The target is the DUF1127 domain-containing protein from Paracoccus.

Target sequence: MTLTATNIERRNDNGLVAKLIGSINAYILGRRVAKRTTEELNALRDRDLADLGISRLDIARLAAEARKAAVAKHLAA

Starting minibinder sequence: SNSPEFYTVIAEINGEPTLLIMIREPDEEEPFIIFEVPLSEITERQAEIILAIFRTFMEKLLEADDDDDDEIMNAVKNTAKEYGVDVEELQ

Here is the predicted structure of the unmutated complex.
């Protein structure tokens, strides 16, 4: 069985590449959201975090959750 | 280390071999999927294009700091252009 690639142009090249680049963009934006979340929570005093029911040890997890939510939201759009 | 880890794998999803691109952030236990496509929906050339673009992304992300998002996006678009796909003409 031999594939003849020179005479076949898949009509979804632009669609596939656009989807991949959109996924990459969603990931990059998600990392920006995680960075902003980390910076905002780290700027709070320990008392402010305690009032929210979180510790500084939770900040990495909360930033990761924000990243995942932002990526999923952007991919769904 | 503090760098994300990148995975390209073929896995069966609903009985169909599927190309997966996954990333694991250094602070997370589980990787997540950023792109998936069943192999039945693409040609070998299309798989090559996808992997070349992802390789460019991976290399740029690992060398760039967080403020270089535009540089990363320009690099992946340039790789697509080298394969004949001009993303700026896409809507």

Every structure here is a computed model, and every verdict on binding is a prediction drawn from the modeled interface, not a measurement.

## Mutant 1

Changing the binder's Phe35 to Leu and Asp67 to Gly is predicted to be tolerated. On strand 3, Phe35 rests against the target's Lys19 and Leu20, while the smaller Leu keeps only Lys19. Gly67, in a loop, gives up a salt bridge to the target's Lys35. Small gains elsewhere, including binder Ile34 against target Ile24, may offset these losses. The starting design remains the baseline.

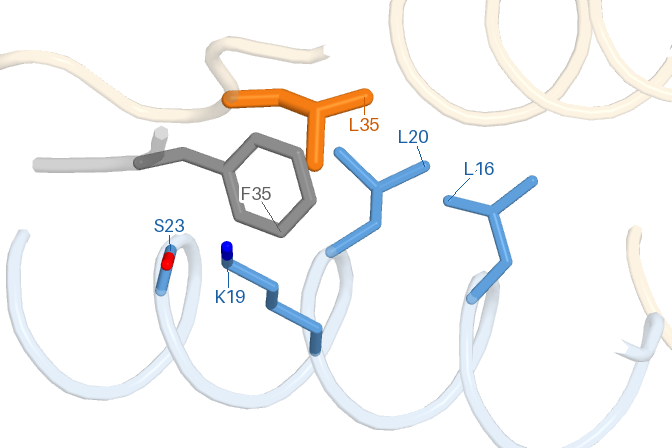
Phe35 to Leu near target Leu16, Lys19, Leu20 and Ser23, with the old side chain in gray, the new one in orange and target residues in blue. Here and below, any dashes link polar atoms that lie close in one sampled model; the description keeps to bonds found in a majority of the models.

## Mutant 2

Glu36 to Leu with Leu61 to Phe is expected to leave affinity about the same. Binder Glu36 makes a backbone hydrogen bond to target Lys19, which Leu36 only grazes. On helix 1, the larger Phe61 keeps the contact with target Tyr27 and also reaches Arg31. Loss and gain may cancel, and neither change is kept.

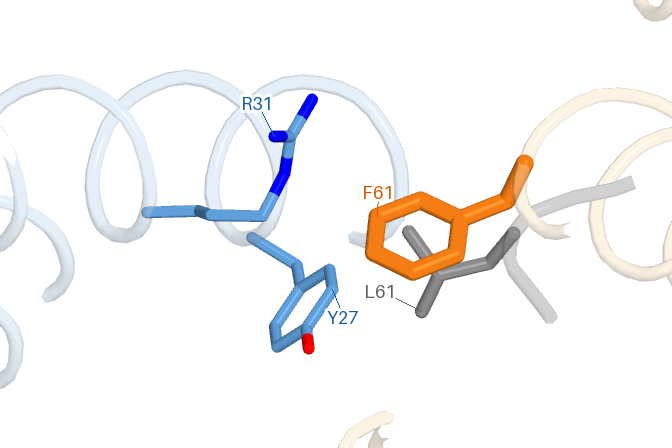
Leu61 to Phe beside target Tyr27 and Arg31.

## Mutant 3

On its own, Phe35 to Leu is computed to be neutral. The binder side chain again keeps target Lys19 and loses Leu20, while neighboring Ile34 picks up target Ile24. An aromatic ring seems unnecessary here, and the baseline stands.

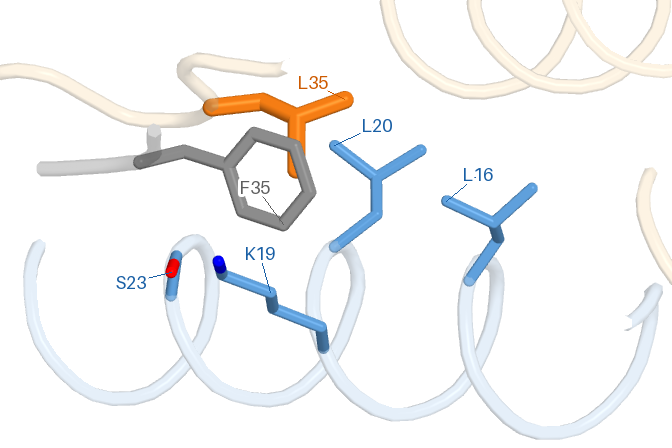
Phe35 to Leu among target Leu16, Lys19, Leu20 and Ser23.

## Mutant 4

Val37 to Ile is predicted to have little effect on binding. On binder strand 3, Val37 only brushes target Leu16, whereas the longer Ile lies against target Arg11. A nonpolar contact with a flexible, charged side chain probably offers little, and Val37 stays.

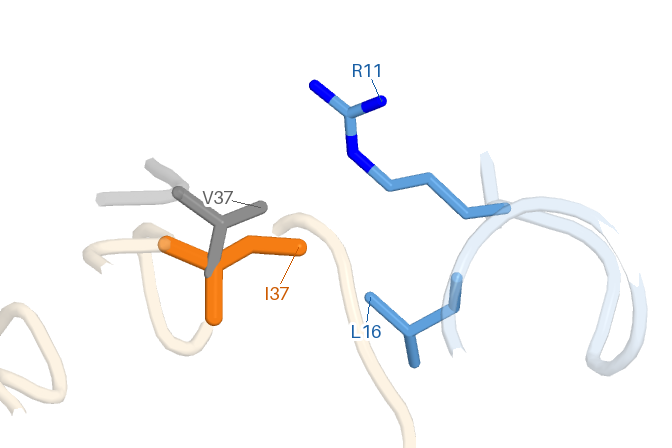
Val37 to Ile near target Arg11 and Leu16.

## Mutant 5

Phe32 to Asp is predicted to improve binding. The ring of Phe32, on binder strand 3, lies against target Tyr27. Asp gives up that packing and forms a salt bridge with target Arg67, while binder Phe35 gains contact with target Ser23. The likely explanation is that a negative charge suits this basic part of the target better than a hydrophobic ring does. This mutant becomes the baseline.

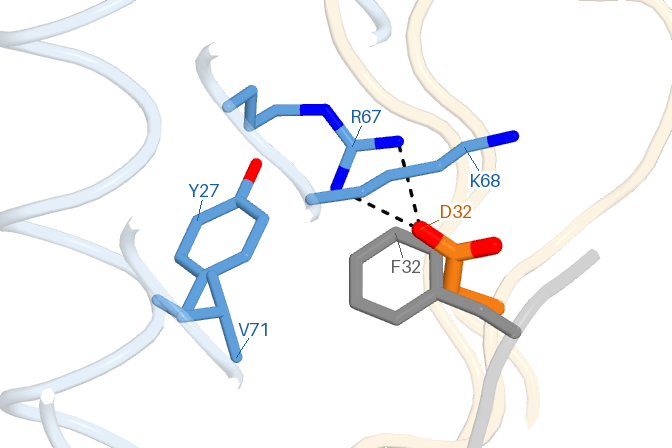
Phe32 to Asp with target Tyr27, Arg67, Lys68 and Val71.

## Mutant 6

No real shift in affinity is expected from Ile50 to Leu with Ala64 to Tyr. On binder helix 1, Leu50 covers target Leu16 and Leu20 just as Ile does. Loop position 64 makes no lasting contact as either Ala or Tyr, so the added ring has nothing evident to contribute. Neither change is carried forward.

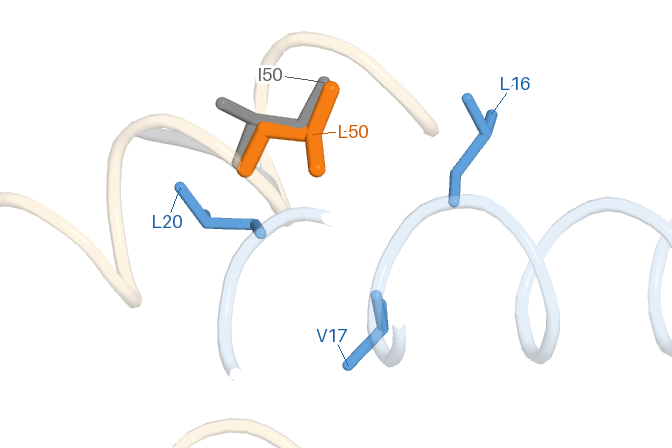
Ile50 to Leu facing target Leu16, Val17 and Leu20.

## Mutant 7

Asp67 to Gly, this time alone, is predicted to be tolerated. The binder loop loses its salt bridge to target Lys35 and gains nothing in return. That ion pair appears dispensable, perhaps because water competes well for charges on a mobile loop. The baseline keeps Asp67.

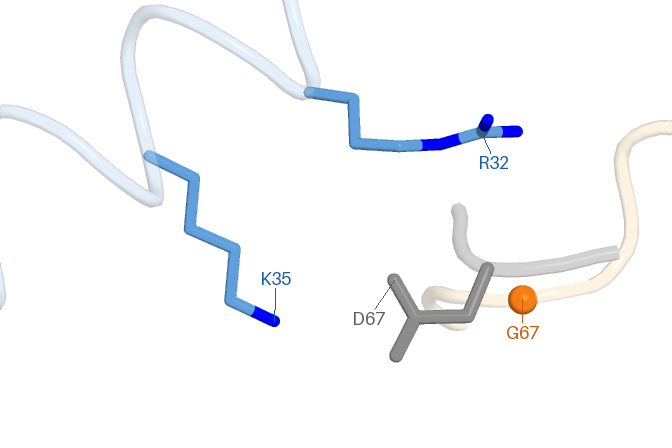
Asp67 to Gly near target Arg32 and Lys35.

## Mutant 8

Together, Phe35 to His and Ile50 to Leu are computed to be neutral. Binder His35 preserves the packing against target Lys19, Leu20 and Ser23 and adds a hydrogen bond to Ser23. Binder Leu50 extends its contact to target Val17. These additions bring no clear predicted benefit, possibly because the new hydrogen bond only replaces one to water. The baseline is unchanged.

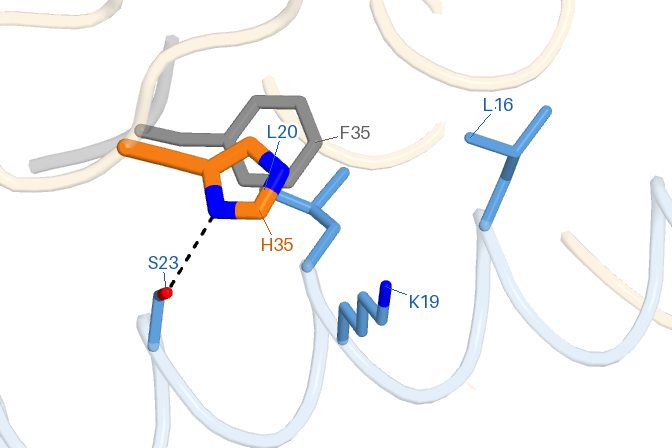
Phe35 to His among target Leu16, Lys19, Leu20 and Ser23.

## Mutant 9

Leu90 to Ile is expected to make little difference to affinity. In the loop near the binder's C terminus, Leu90 only skims target Ala18, while Ile settles against Ala18 and Ile21. The closer nonpolar fit is apparently too little by itself, and it does not enter the baseline.

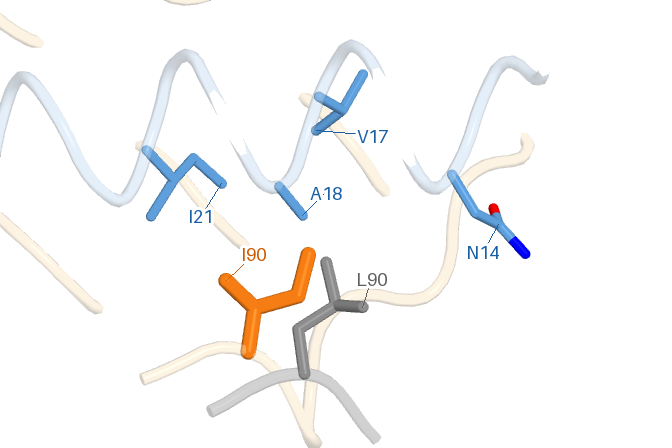
Leu90 to Ile near target Asn14, Val17, Ala18 and Ile21.

## Mutant 10

Phe57 to Val is predicted to impair binding. From binder helix 1, Phe57 spans the target's Ile24, Tyr27 and Ile28, but the short Val reaches only Ile24. This hydrophobic patch on the target helix probably needs a large side chain to cover it. Phe57 is retained.

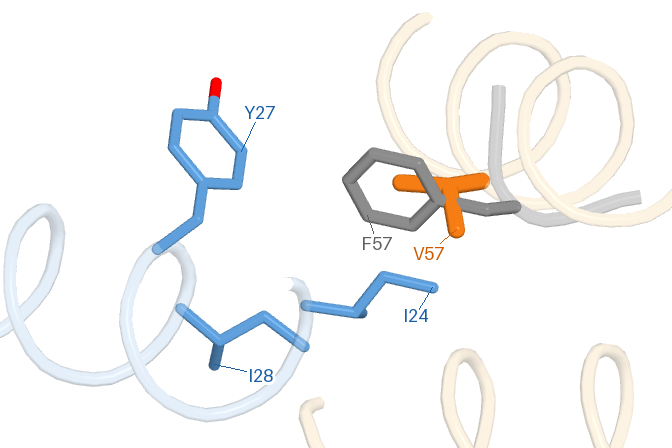
Phe57 to Val against target Ile24, Tyr27 and Ile28.

## Mutant 11

Ile21 to Leu combined with Leu90 to Ile is expected to enhance affinity. Binder position 21, on strand 2, makes only glancing contact with target Leu20 before and after. Binder Ile90 now rests on target Asn14 and Ala18. Elsewhere, binder Glu25 and Phe57 no longer pack against target Tyr27, and Phe35 leaves target Ser23.

Since Ile90 alone is neutral in mutant 9, Leu21 seems to matter, by itself or in combination, though the contacts do not show how. Both changes join Asp32 in the new baseline.

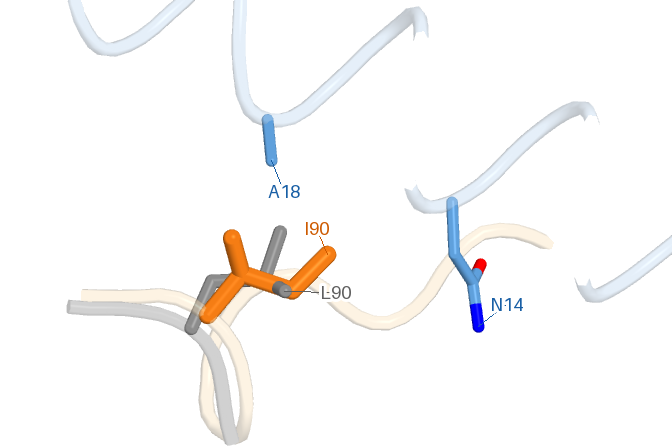
Leu90 to Ile beside target Asn14 and Ala18.

## Mutant 12

The pair Ile23 to Val and Phe35 to Ala is predicted to be tolerated. Val23, on binder strand 2, still meets target Tyr27. Ala35 loses nearly all of the ring's contact with target Leu16, Lys19 and Leu20. Nearby, binder Glu25 and Asp32 gain packing on target Tyr27, and Ile34 on target Ser23, which may compensate. The baseline stays as it is.

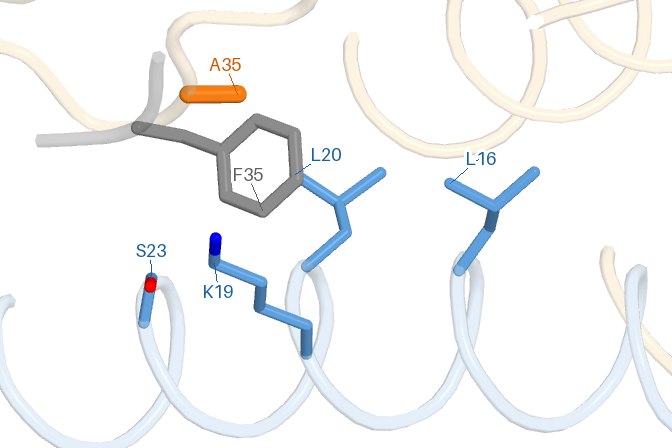
Phe35 to Ala near target Leu16, Lys19, Leu20 and Ser23.

## Mutant 13

Reverting Leu21 to Ile while changing Asp32 to Ser is computed to be unfavorable. In the baseline, binder Asp32 forms salt bridges with target Arg67 and Lys68, whereas uncharged Ser offers only a hydrogen bond to Arg67. Position 21 still just grazes target Leu20. Binder Ile90 loses target Asn14, and packing on target Tyr27 increases.

Losing the charge is a plausible cause, but the reversion also undoes part of mutant 11, so the effects cannot be separated. Leu21 and Asp32 both stay.

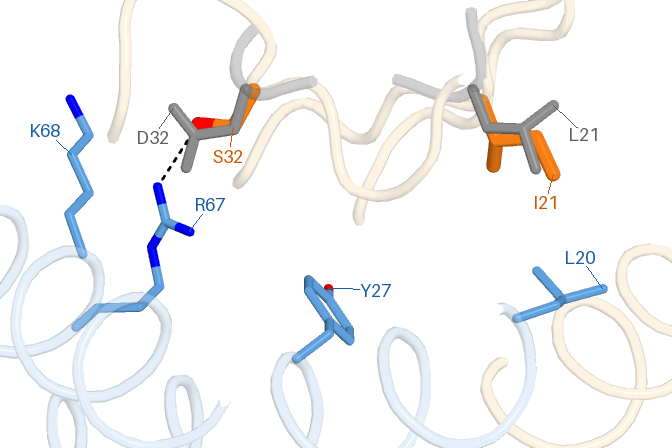
Asp32 to Ser and Leu21 to Ile with target Leu20, Tyr27, Arg67 and Lys68.

## Mutant 14

Affinity is expected to hold steady with Pro4 to Met. Either residue in this N-terminal binder loop makes only faint contact with target Arg31, so the position seems peripheral. Binder Ile90 loses target Asn14 without evident cost. The change is not adopted.

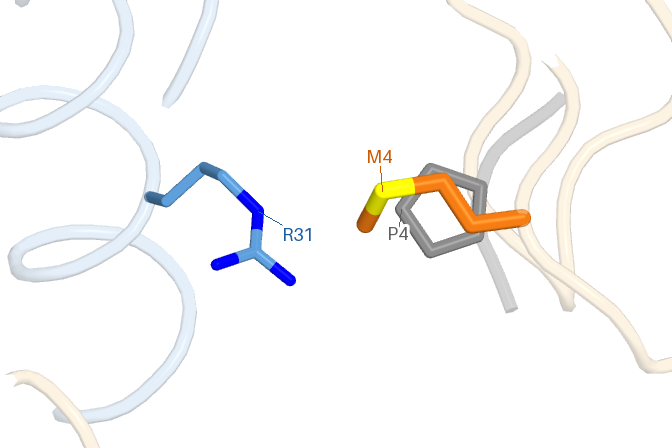
Pro4 to Met near target Arg31.

## Mutant 15

Met73 to Leu with Val87 to Ile is computed to be neutral. On binder helix 2, Leu73 takes over Met's contacts with target Asn25 and Ile28. In the following loop, Ile87 trades target Ile21 for Asn14, Val17 and Ala18. Both positions stay hydrophobic and engaged, which may be all they require. The baseline carries on without them.

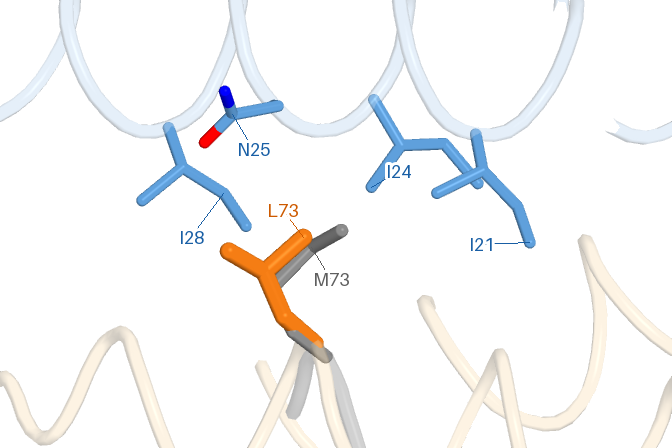
Met73 to Leu facing target Ile21, Ile24, Asn25 and Ile28.

## Mutant 16

Pro4 to Phe together with Glu25 to Gly is predicted to be damaging. Binder Glu25, in the loop after strand 2, hydrogen bonds to target Tyr27, forms a salt bridge with Arg31 and lies against Arg67. Gly keeps only a trace of contact with Tyr27. The new Phe4 packs against target Tyr27 and Arg31, while binder Leu61 loses Arg31 and Phe57 regains Tyr27.

Removing the acidic side chain is the likelier cause, but neither change is tested alone, and the ring could also disturb the site. Both are discarded.

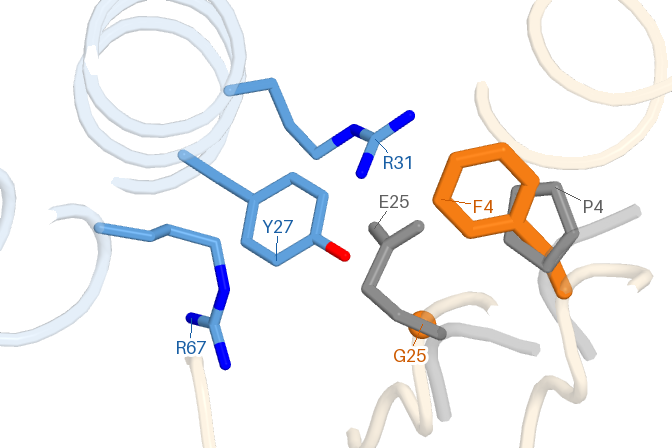
Glu25 to Gly and Pro4 to Phe around target Tyr27, Arg31 and Arg67.

## Mutant 17

Phe35 to Leu plus Ile50 to Val is predicted to leave binding much as it is. Binder Leu35 keeps target Leu16 and Lys19 but loses Leu20, and the smaller Val50 still reaches both target leucines. Minor contacts come and go elsewhere. This patch seems to accept smaller hydrophobic side chains, and the baseline is retained.

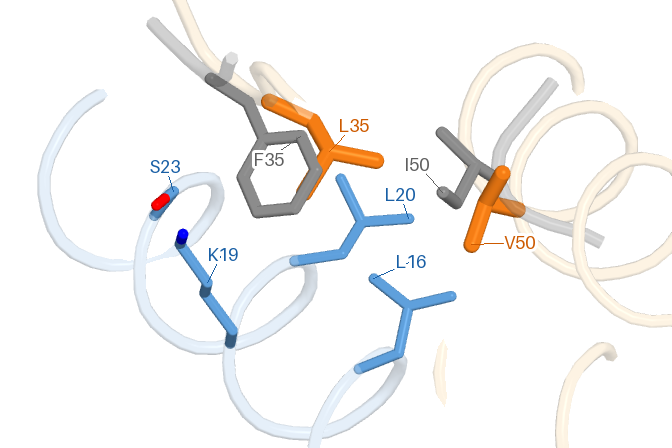
Phe35 to Leu and Ile50 to Val near target Leu16, Lys19, Leu20 and Ser23.

## Mutant 18

Ile72 to Leu with Ile90 to Val is predicted to be tolerated. On binder helix 2, Leu72 maintains the contact with target Ile28. Val90 loses target Asn14 and Ala18 and finds no steady partner, which suggests that this terminal packing contributes little. Neither change is kept.

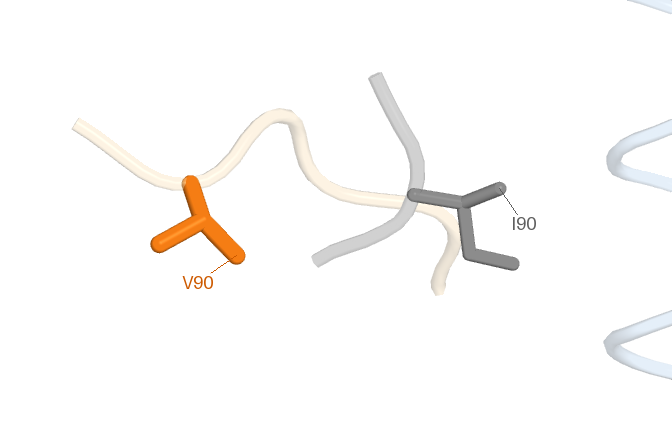
Ile90 to Val, with the old binder overlaid on the new pose and no target residue close enough to draw.

## The resulting design

The best design is mutant 11, which differs from the start by Ile21 to Leu, Phe32 to Asp and Leu90 to Ile. It is predicted to bind far better than the starting design, and its interface is modeled with confidence.

Final sequence: SNSPEFYTVIAEINGEPTLLLMIREPDEEEPDIIFEVPLSEITERQAEIILAIFRTFMEKLLEADDDDDDEIMNAVKNTAKEYGVDVEEIQ

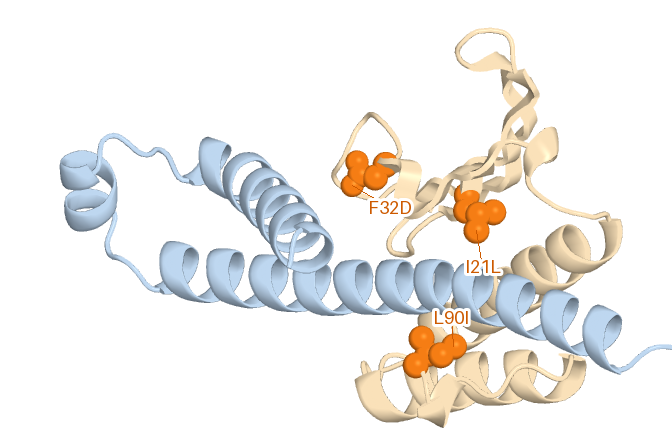
The whole final complex, with the target in pale blue, the binder in pale orange and the side chains that differ from the start as orange spheres.

## What the target wants

The predictions favor hydrophobic cover along the target helix from Leu16 to Ile28. Binder positions 42, 50, 53, 57, 72, 73, 76 and 87 supply much of it. The clearest need is a large side chain such as Phe at 57, over target Ile24 and Ile28. Similar aliphatic residues are tolerated at 50, 72, 73 and 87.

The predictions also favor acidic residues facing the target's Arg31, Arg67 and Lys68. Asp at binder position 32 has the most direct support. Glu25 probably matters too, while Glu28 makes salt bridges in the model but is untested. Binder Leu21 with Ile90 is favored as a pair, for reasons the contacts leave unclear.

The changes to avoid are shrinking Phe57 and, with less certainty, removing the charge at 25 or 32. Little is predicted to depend on the binder's Asp67 salt bridge or on the side chain at 35, where Leu, His and Ala all appear in tolerated mutants. Extra contacts at the margins, such as those from Ile37 or from Ile90 alone, are not expected to enhance affinity.